# Designing a helical minibinder for an MxaD family protein

How can a small helical protein cover a greasy patch that has charges around its rim? That was the problem posed by this site on an MxaD family protein from Gammaproteobacteria. Phenylalanines, prolines and aliphatic side chains offered surface to bury, while nearby acids and a lysine would lose water as a binder approached.

The target sequence: MKKIRIEKQIKCSADSLWELFADVTRSDWVPFANEIVLENNVRTFKMDGVGEIKEKIIEKDQANKSLTYSVIKSPAPLNHHLAKVTVLEDNNFSKLVWTSEVEPDEFEKLISDGMKSSIEMIKKILE

The starting binder, 88 residues long: QKLKFSKKQKKKLLRAAIKLAMEFLGEDDEELLEEFEEEDEDDEELLDEFKKYVGGFEAEMIAVTLYYKFKKSKEEALEAFEKFLAKQ

Predicted starting complex, target first:
Amino acid sequence: MKKIRIEKQIKCSADSLWELFADVTRSDWVPFANEIVLENNVRTFKMDGVGEIKEKIIEKDQANKSLTYSVIKSPAPLNHHLAKVTVLEDNNFSKLVWTSEVEPDEFEKLISDGMKSSIEMIKKILE
Amino acid sequence: QKLKFSKKQKKKLLRAAIKLAMEFLGEDDEELLEEFEEEDEDDEELLDEFKKYVGGFEAEMIAVTLYYKFKKSKEEALEAFEKFLAKQ
């Protein structure tokens, strides 16, 4: 098992950043995704050239601005994935704390690169 | 259709993507690369052009996807890749 932790300041209000994650079907920050469909706490989308991805929403904590989710279907044969985003206030801005754990270990870089790519898109949208 | 590759270039790019996925995943399946002709050898400029077009992470995901398709069938992987390129 590999564990990933990324912390980044996002130059927007914590409410704006949390709203982006709390709307679990919001897809403008997900590359190549056109529509995310939520059914039974599982969000499903397709990435062009990749195929279908399903993520189970495990917990959405509005008070603490955290979302816990897991990739349960992807083209990468993951045995385990568990992720959590937490949005913290940072003066007038926000701090994103994003963690993942992944098995098998060889998928660590793919998951990490996806998190980093998402952060770059989030910054383009909210900053 | 901003990206236009010849059929030969598509094969070269597919080979480069398979190799990228294997290196990325730490896989050592040299027999898969033997399915390609010697002239389909690595073309780093072509791979870089593709990455610039689709994005670095997107290219990684596509390469991993093509790798697992290719393990089943070279023809299926090429067809899937051609379909993807036609939609861009």
């Amino acid at each position: 098992m590999k564990k990933i932790r990324i912390e980044k300041q996002i130059k927007c209000s914590a409410d704006s950043l949390w709203e982006l994650f709390a709307d679990v079907t919001r897809s403008d920050w997900v590359p190549f995704a056109n529509e995310i469909v939520l059914e039974n706490n599982v969000r499903t989308f397709k990435m062009d050239g990749v195929g279908e991805i399903k993520e189970k929403i495990i917990e959405k904590d509005q008070a603490n601005k955290s979302l816990t989710y897991s990739v349960i279907k992807s083209p990468a044969p993951l045995n385990h994935h568990l992720a959590k985003v937490t949005v913290l206030e940072d003066n007038n801005f926000s701090k994103l704390v994003w963690t993942s754990e992944v098995e098998p270990d060889e998928f660590e870089k793919l998951i990490s690169d996806g998190m980093k790519s998402s952060i770059e898109m989030i910054k383009k949208i909210l900053e | 259709q901003k990206l236009k590759f010849s059929k030969k270039q598509k094969k070269k790019l597919l080979r480069a993507a398979i190799k990228l996925a294997m290196e990325f995943l730490g896989e050592d399946d040299e027999e898969l690369l033997e399915e390609f002709e010697e002239e389909d050898e690595d073309d780093e400029e072509l791979l870089d052009e593709f990455k610039k077009y689709v994005g670095g992470f997107e290219a990684e995901m596509i390469a991993v996807t093509l790798y697992y398709k290719f393990k089943k069938s070279k023809e299926e992987a090429l067809e899937a890749f051609e379909k993807f390129l036609a939609k861009q």

On the target, a helical face carried E106, F107, K109, L110, D113, G114 and S117. Strands supplied M47 and V50, and loops supplied P31, F32, D48, G49, P75 and P77. The binder met this surface mainly with helices 1 and 4, helped by helix 5.

All structures and binding effects here came from computation, not from experiment. Each mutant was made from, and compared with, the best design so far, which we will call the reference. At first, that was the starting binder.

## 1. Positions 57 and 87

The first mutant combined F to H at position 57 with K to R at position 87, and it ranked lower. On binder helix 4, histidine reached the same target residues as phenylalanine had: L110, D113, G114 and S117. On helix 5, arginine lost the lysine's salt bridge to target D48 and only grazed G49. Binder M61 also left target L110. A more polar ring or the missing ion pair could have been responsible.

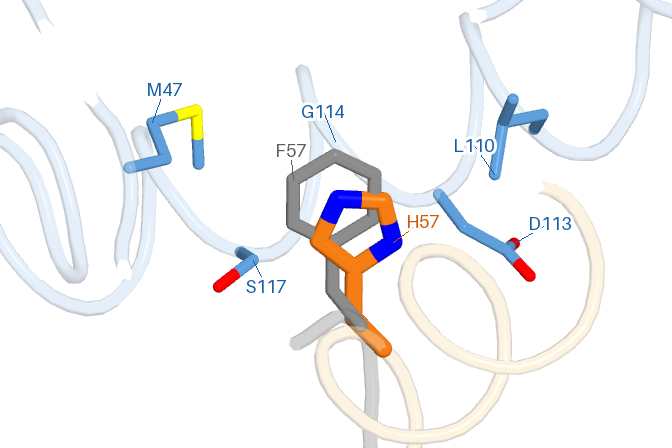
F to H at position 57 beside target L110, D113, G114 and S117, with the old side chain gray, the new one orange and target residues blue. In every panel, a dashed line is a polar contact in that particular model; a bond that most other predictions lack is treated as absent in the text.

## 2. Positions 25 and 61

Swapping L to F at position 25 and M to I at position 61 was predicted to weaken binding. Position 25, on helix 1, kept its contacts with target E106 and F107. On helix 4, methionine had spanned target M47, V50 and L110, whereas isoleucine reached only M47, and binder V54 and I62 lost contacts too. The shorter, branched side chain was the likelier cause, though the pairing left that open.

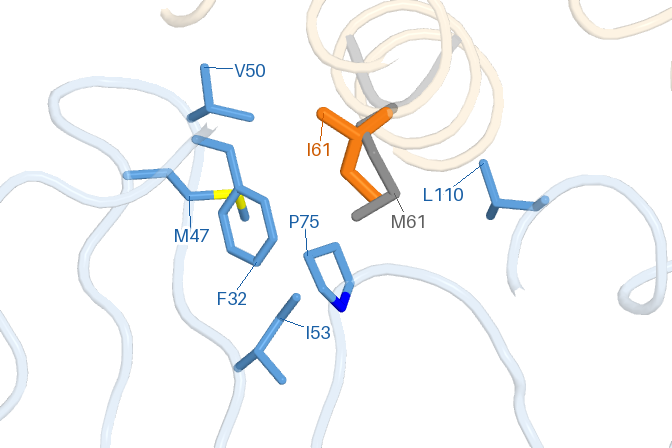
M to I at position 61, with target M47, V50 and L110.

## 3. Positions 57 and 68

With F to K at position 57 and Y to A at position 68, the mutant ranked far lower. Its placement on the target became uncertain, so no new contacts could be trusted. Helix 4 had given up both the ring lying along the target helix and the ring against target P77. Either loss could have mattered.

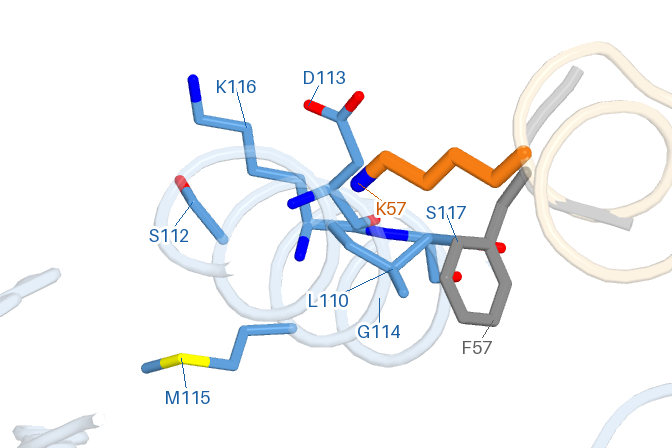
F to K at position 57, laid onto the earlier design's pose near target L110, D113, G114 and S117.

## 4. Positions 24 and 58

F to A at position 24, together with E to R at position 58, ranked lower. On helix 1, phenylalanine had rested against target K109 and L110, which alanine scarcely reached. On helix 4, arginine kept the glutamate's contact with target F32 but not P31. Binder V54 and T65 also came away from target F32 and P75, respectively. Less buried surface was a plausible explanation, without singling out either swap.

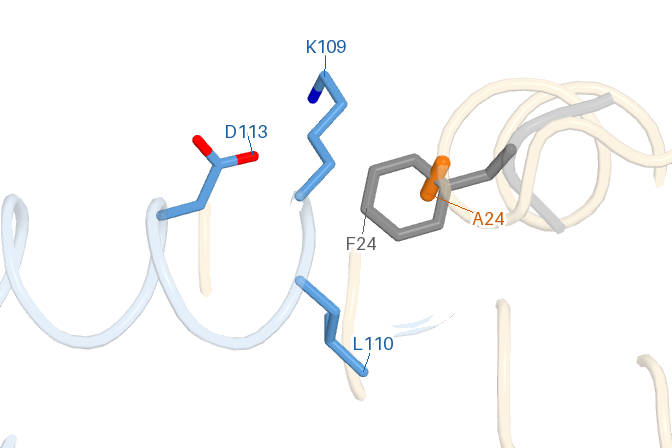
F to A at position 24, with target K109, L110 and D113.

## 5. Position 20

L to Y at position 20 was predicted to strengthen binding, and this mutant became the reference. Neither side chain at this helix 1 position touched the target consistently, and binder V54 actually lost its contact with target F32. The contacts did not explain the gain, though an indirect effect on the binder's own packing was possible.

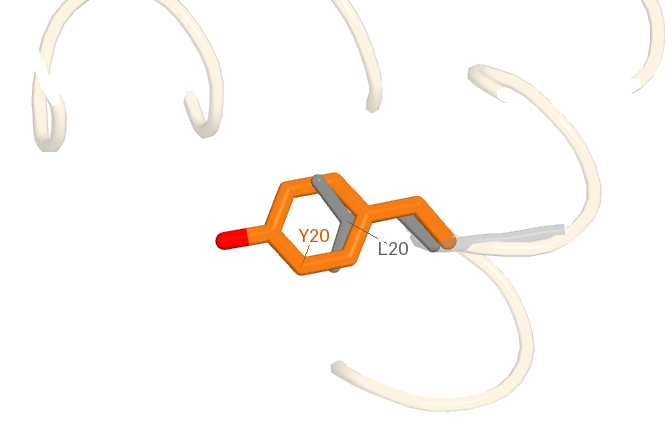
L to Y at position 20, with no target residue close enough to draw.

## 6. Positions 57 and 84

A mutant carrying F to Y at position 57 and F to L at position 84 ranked lower. In the new reference, F57 touched target P31, F32, D113, G114 and S117. Tyrosine traded P31 for L110. On helix 5, F84 had covered target D48 and G49, but leucine retained only G49. The cost might have come from accommodating a hydroxyl, from covering less of that loop, or both.

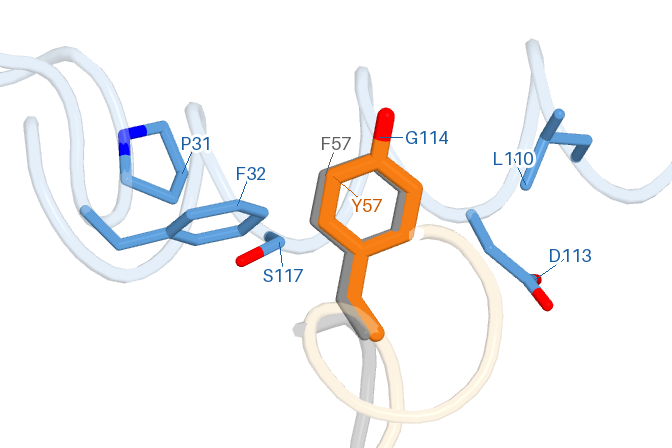
F to Y at position 57, with target P31, F32, L110, D113, G114 and S117.

## 7. Position 84

F to Y at position 84 left the ranking about the same, and the reference stood. Tyrosine stayed against target G49 but no longer touched D48. That D48 contact was apparently dispensable, at least with an aromatic ring still over the glycine.

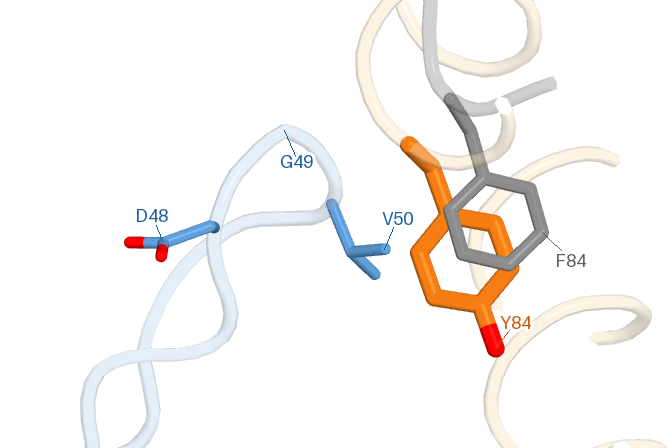
F to Y at position 84, with target D48, G49 and V50.

## 8. Position 60

Predicted binding weakened sharply with F to E's helix 4 site changed by the swap E to F at position 60. The glutamate had formed a salt bridge with target K109 while lying against D113, a like charge. Phenylalanine removed that potential repulsion, but also the salt bridge, and it put a nonpolar ring between charged groups. No reliable bound arrangement emerged.

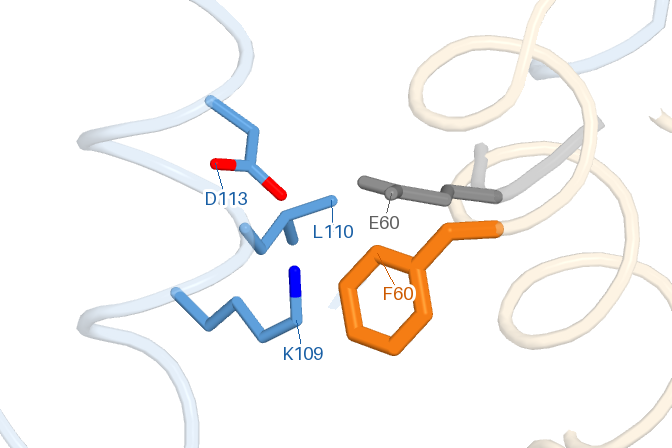
E to F at position 60, with target K109, L110 and D113.

## 9. Position 60

E to W at position 60 ranked far lower. Again the binder could not be placed with confidence. Tryptophan can lie favorably against a lysine, but here it seemed no substitute for a carboxylate paired with target K109.

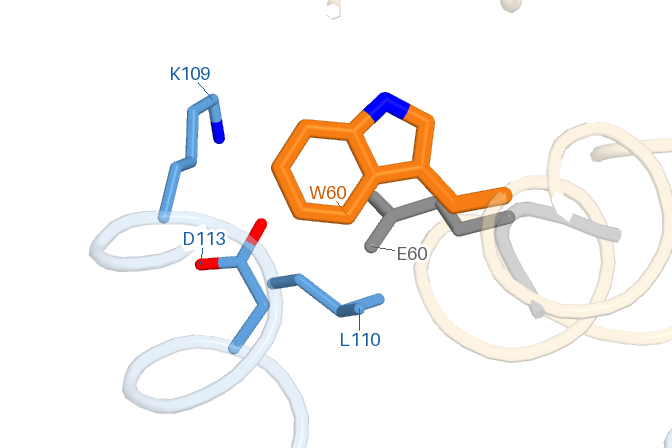
E to W at position 60, with target K109, L110 and D113.

## 10. Position 60

For E to Y at position 60, the prediction was much weaker binding. The complex was too uncertain to read contacts from. A hydroxyl offered hydrogen bonding but no negative charge. So far, either ring bulk or the lost charge could account for the results at this position.

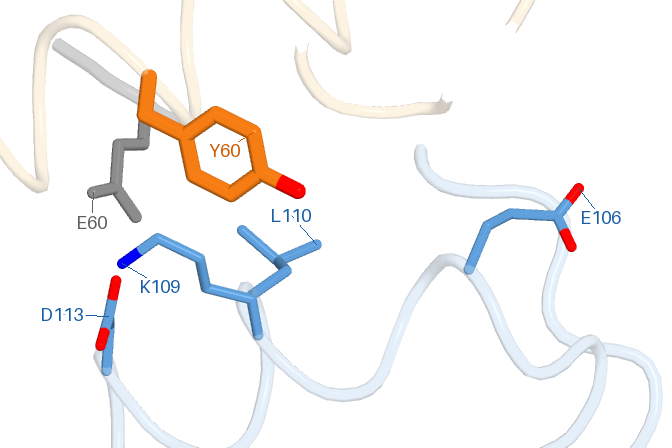
E to Y at position 60, with target E106, K109, L110 and D113.

## 11. Position 57

On its own, F to L at position 57 ranked far lower. Leucine kept target F32, D113 and G114 but lost P31 and S117, and binder T65 slipped off target P75. Being hydrophobic was evidently not enough. Because glycine has no side chain, G114 leaves a flat stretch of helix, which a broad ring probably covered better while also reaching the neighboring loop.

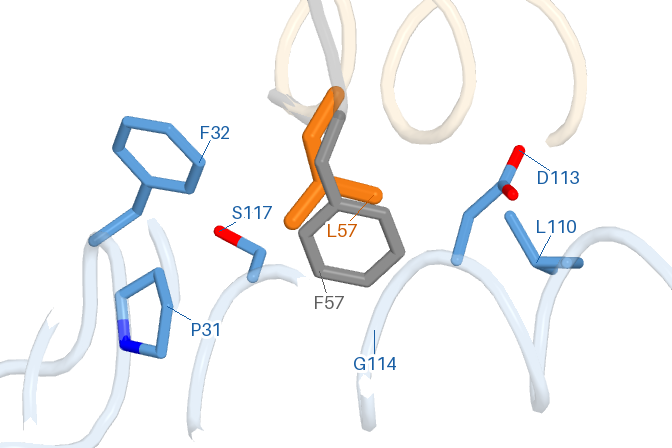
F to L at position 57, with target P31, F32, D113, G114 and S117.

## 12. Position 60

The swap E to V at position 60 was predicted to weaken binding greatly. Valine merely brushed target L110, with the K109 salt bridge and D113 contact gone. Since a small side chain fared as badly in kind as the rings, bulk alone could not explain the pattern. All had removed the carboxylate, pointing to the ion pair as the likely requirement.

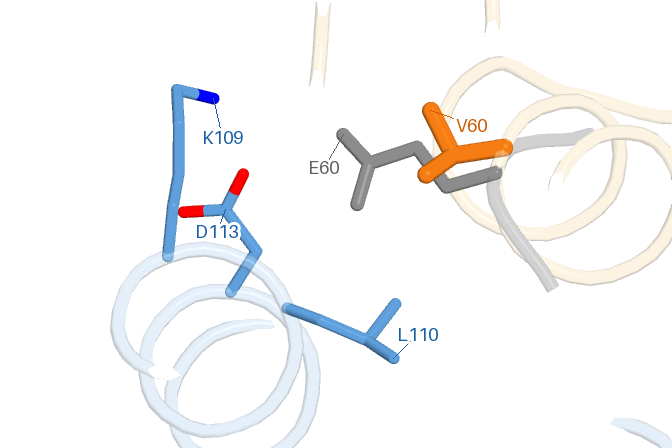
E to V at position 60, with target K109, L110 and D113.

## 13. Position 58

E to Q at position 58 ranked higher, and the mutant took over as the reference, with Y20 retained. Glutamine kept the contact with target F32 and added a hydrogen bond to the backbone of target D48. An amide can donate a hydrogen bond, which a charged carboxylate cannot, and it is cheaper to bury. Both properties plausibly helped.

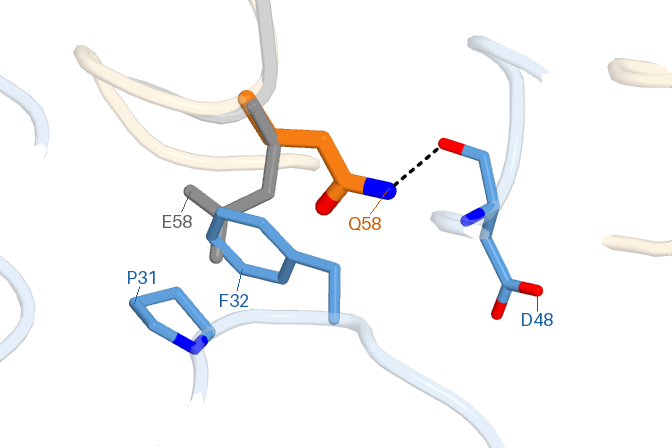
E to Q at position 58, with target P31, F32 and D48.

## 14. Position 68

Y to N at position 68 was predicted to weaken binding. In the reference, this helix 4 tyrosine lay against both target P77 and F107, whereas asparagine touched only P77. A short polar side chain probably could not bridge these nonpolar rings.

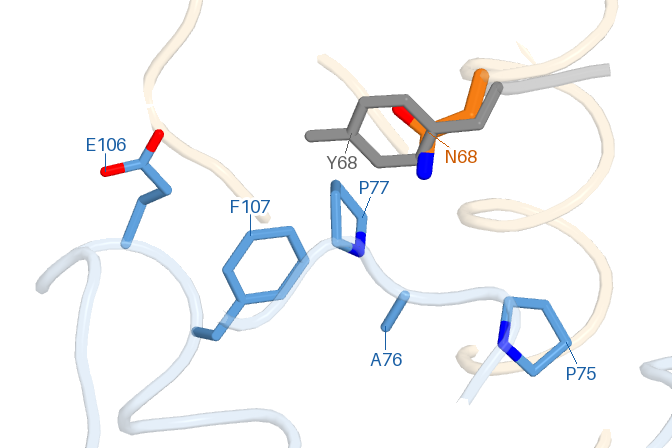
Y to N at position 68, with target P75, P77 and F107.

## 15. Position 53

The ranking hardly moved with Y to E at position 53, and the swap was not kept. Neither residue at this helix 3 position made a lasting target contact, which was consistent with its tolerating so different a side chain.

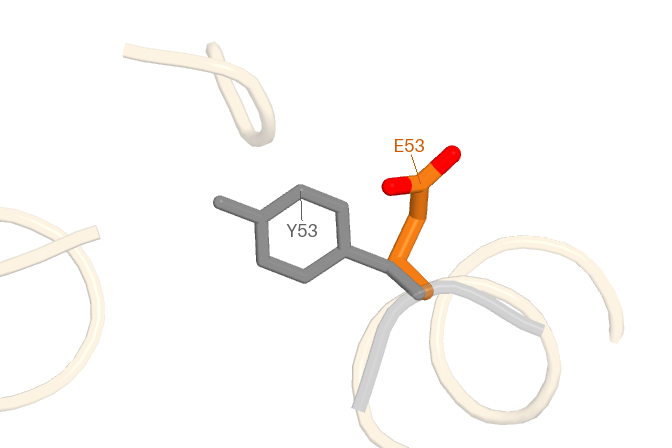
Y to E at position 53, with no target residue near enough to draw.

## 16. Positions 27 and 43

Pairing E to Y at position 27 with D to E at position 43 ranked higher, and both swaps joined Y20 and Q58 in the reference. In a binder loop, E27 had sat close to the like charge of target E106. Tyrosine instead lay against E106 and hydrogen bonded to it. Position 43, on helix 3, had no persistent target contact before or after. Turning repulsion into attraction was the natural explanation, but neither swap was tested alone.

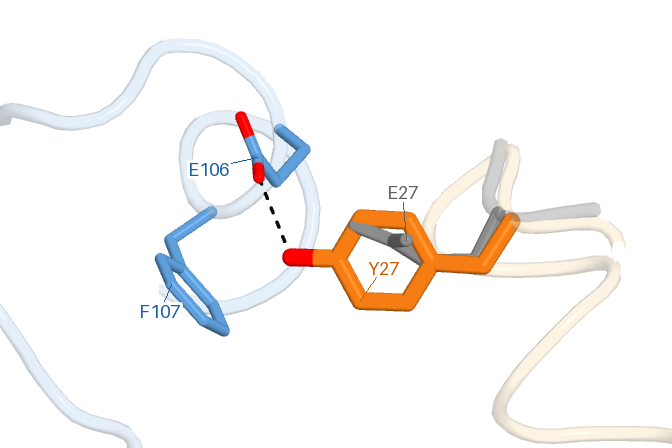
E to Y at position 27, with target E106 and F107.

## 17. Position 84

F to R at position 84 ranked lower. Arginine touched target D48 and G49, as phenylalanine had, but formed no salt bridge with the aspartate. Binder F57 also lost target P31. A nearby opposite charge did not guarantee an ion pair, and this loop seemed to suit an aromatic ring better.

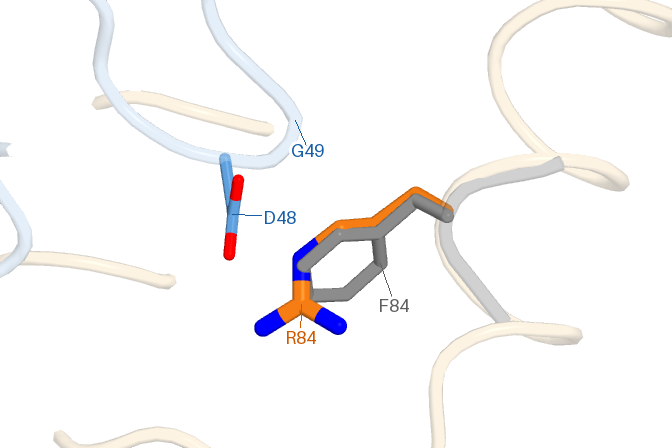
F to R at position 84, with target D48 and G49.

## 18. Position 74

With K to P at position 74, predicted binding was essentially unchanged, so the reference stayed. Neither residue engaged the target steadily. Proline often disrupts helices, but it was apparently tolerated here, early in helix 5.

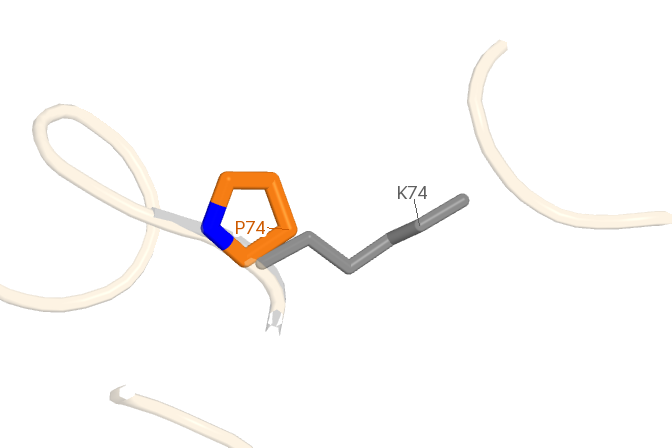
K to P at position 74, with no target residue within drawing range.

## What the predictions favored

The best design overall was mutant 16, carrying Y20, Y27, E43 and Q58. It ranked far higher than the start, and its interface was predicted with confidence.

Its sequence: QKLKFSKKQKKKLLRAAIKYAMEFLGYDDEELLEEFEEEDEDEEELLDEFKKYVGGFQAEMIAVTLYYKFKKSKEEALEAFEKFLAKQ

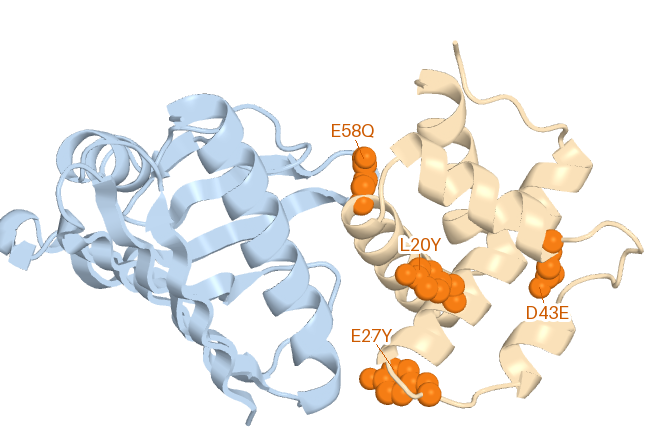
The whole final complex, with the target pale blue, the binder pale orange and the side chains that differ from the start as orange spheres.

The predictions favored a nonpolar core built on binder helix 4. The clearest preferences were for phenylalanine at 57, spanning the target's P31 loop and G114 helix, and a large ring at 68, against target P77 and F107. Binder M61 reached target M47, V50 and L110, with I62, V64 and T65 filling in nearby. On helix 1, F24 and L25 covered the target helix, although positions 24, 25 and 61 were changed only in paired swaps. At 84, either phenylalanine or tyrosine served over target G49.

Around that core, the predictions favored matching each polar group to its partner: glutamate at 60 for target K109, glutamine at 58 for the backbone of target D48 and, less certainly, tyrosine at 27 for target E106. Tyrosine at 20 helped for reasons the contacts did not reveal. The things to avoid were shrinking the rings at 57 and 68, putting arginine at 84, and trading the charge at 60 for a hydrophobic side chain, even with target D113 so close.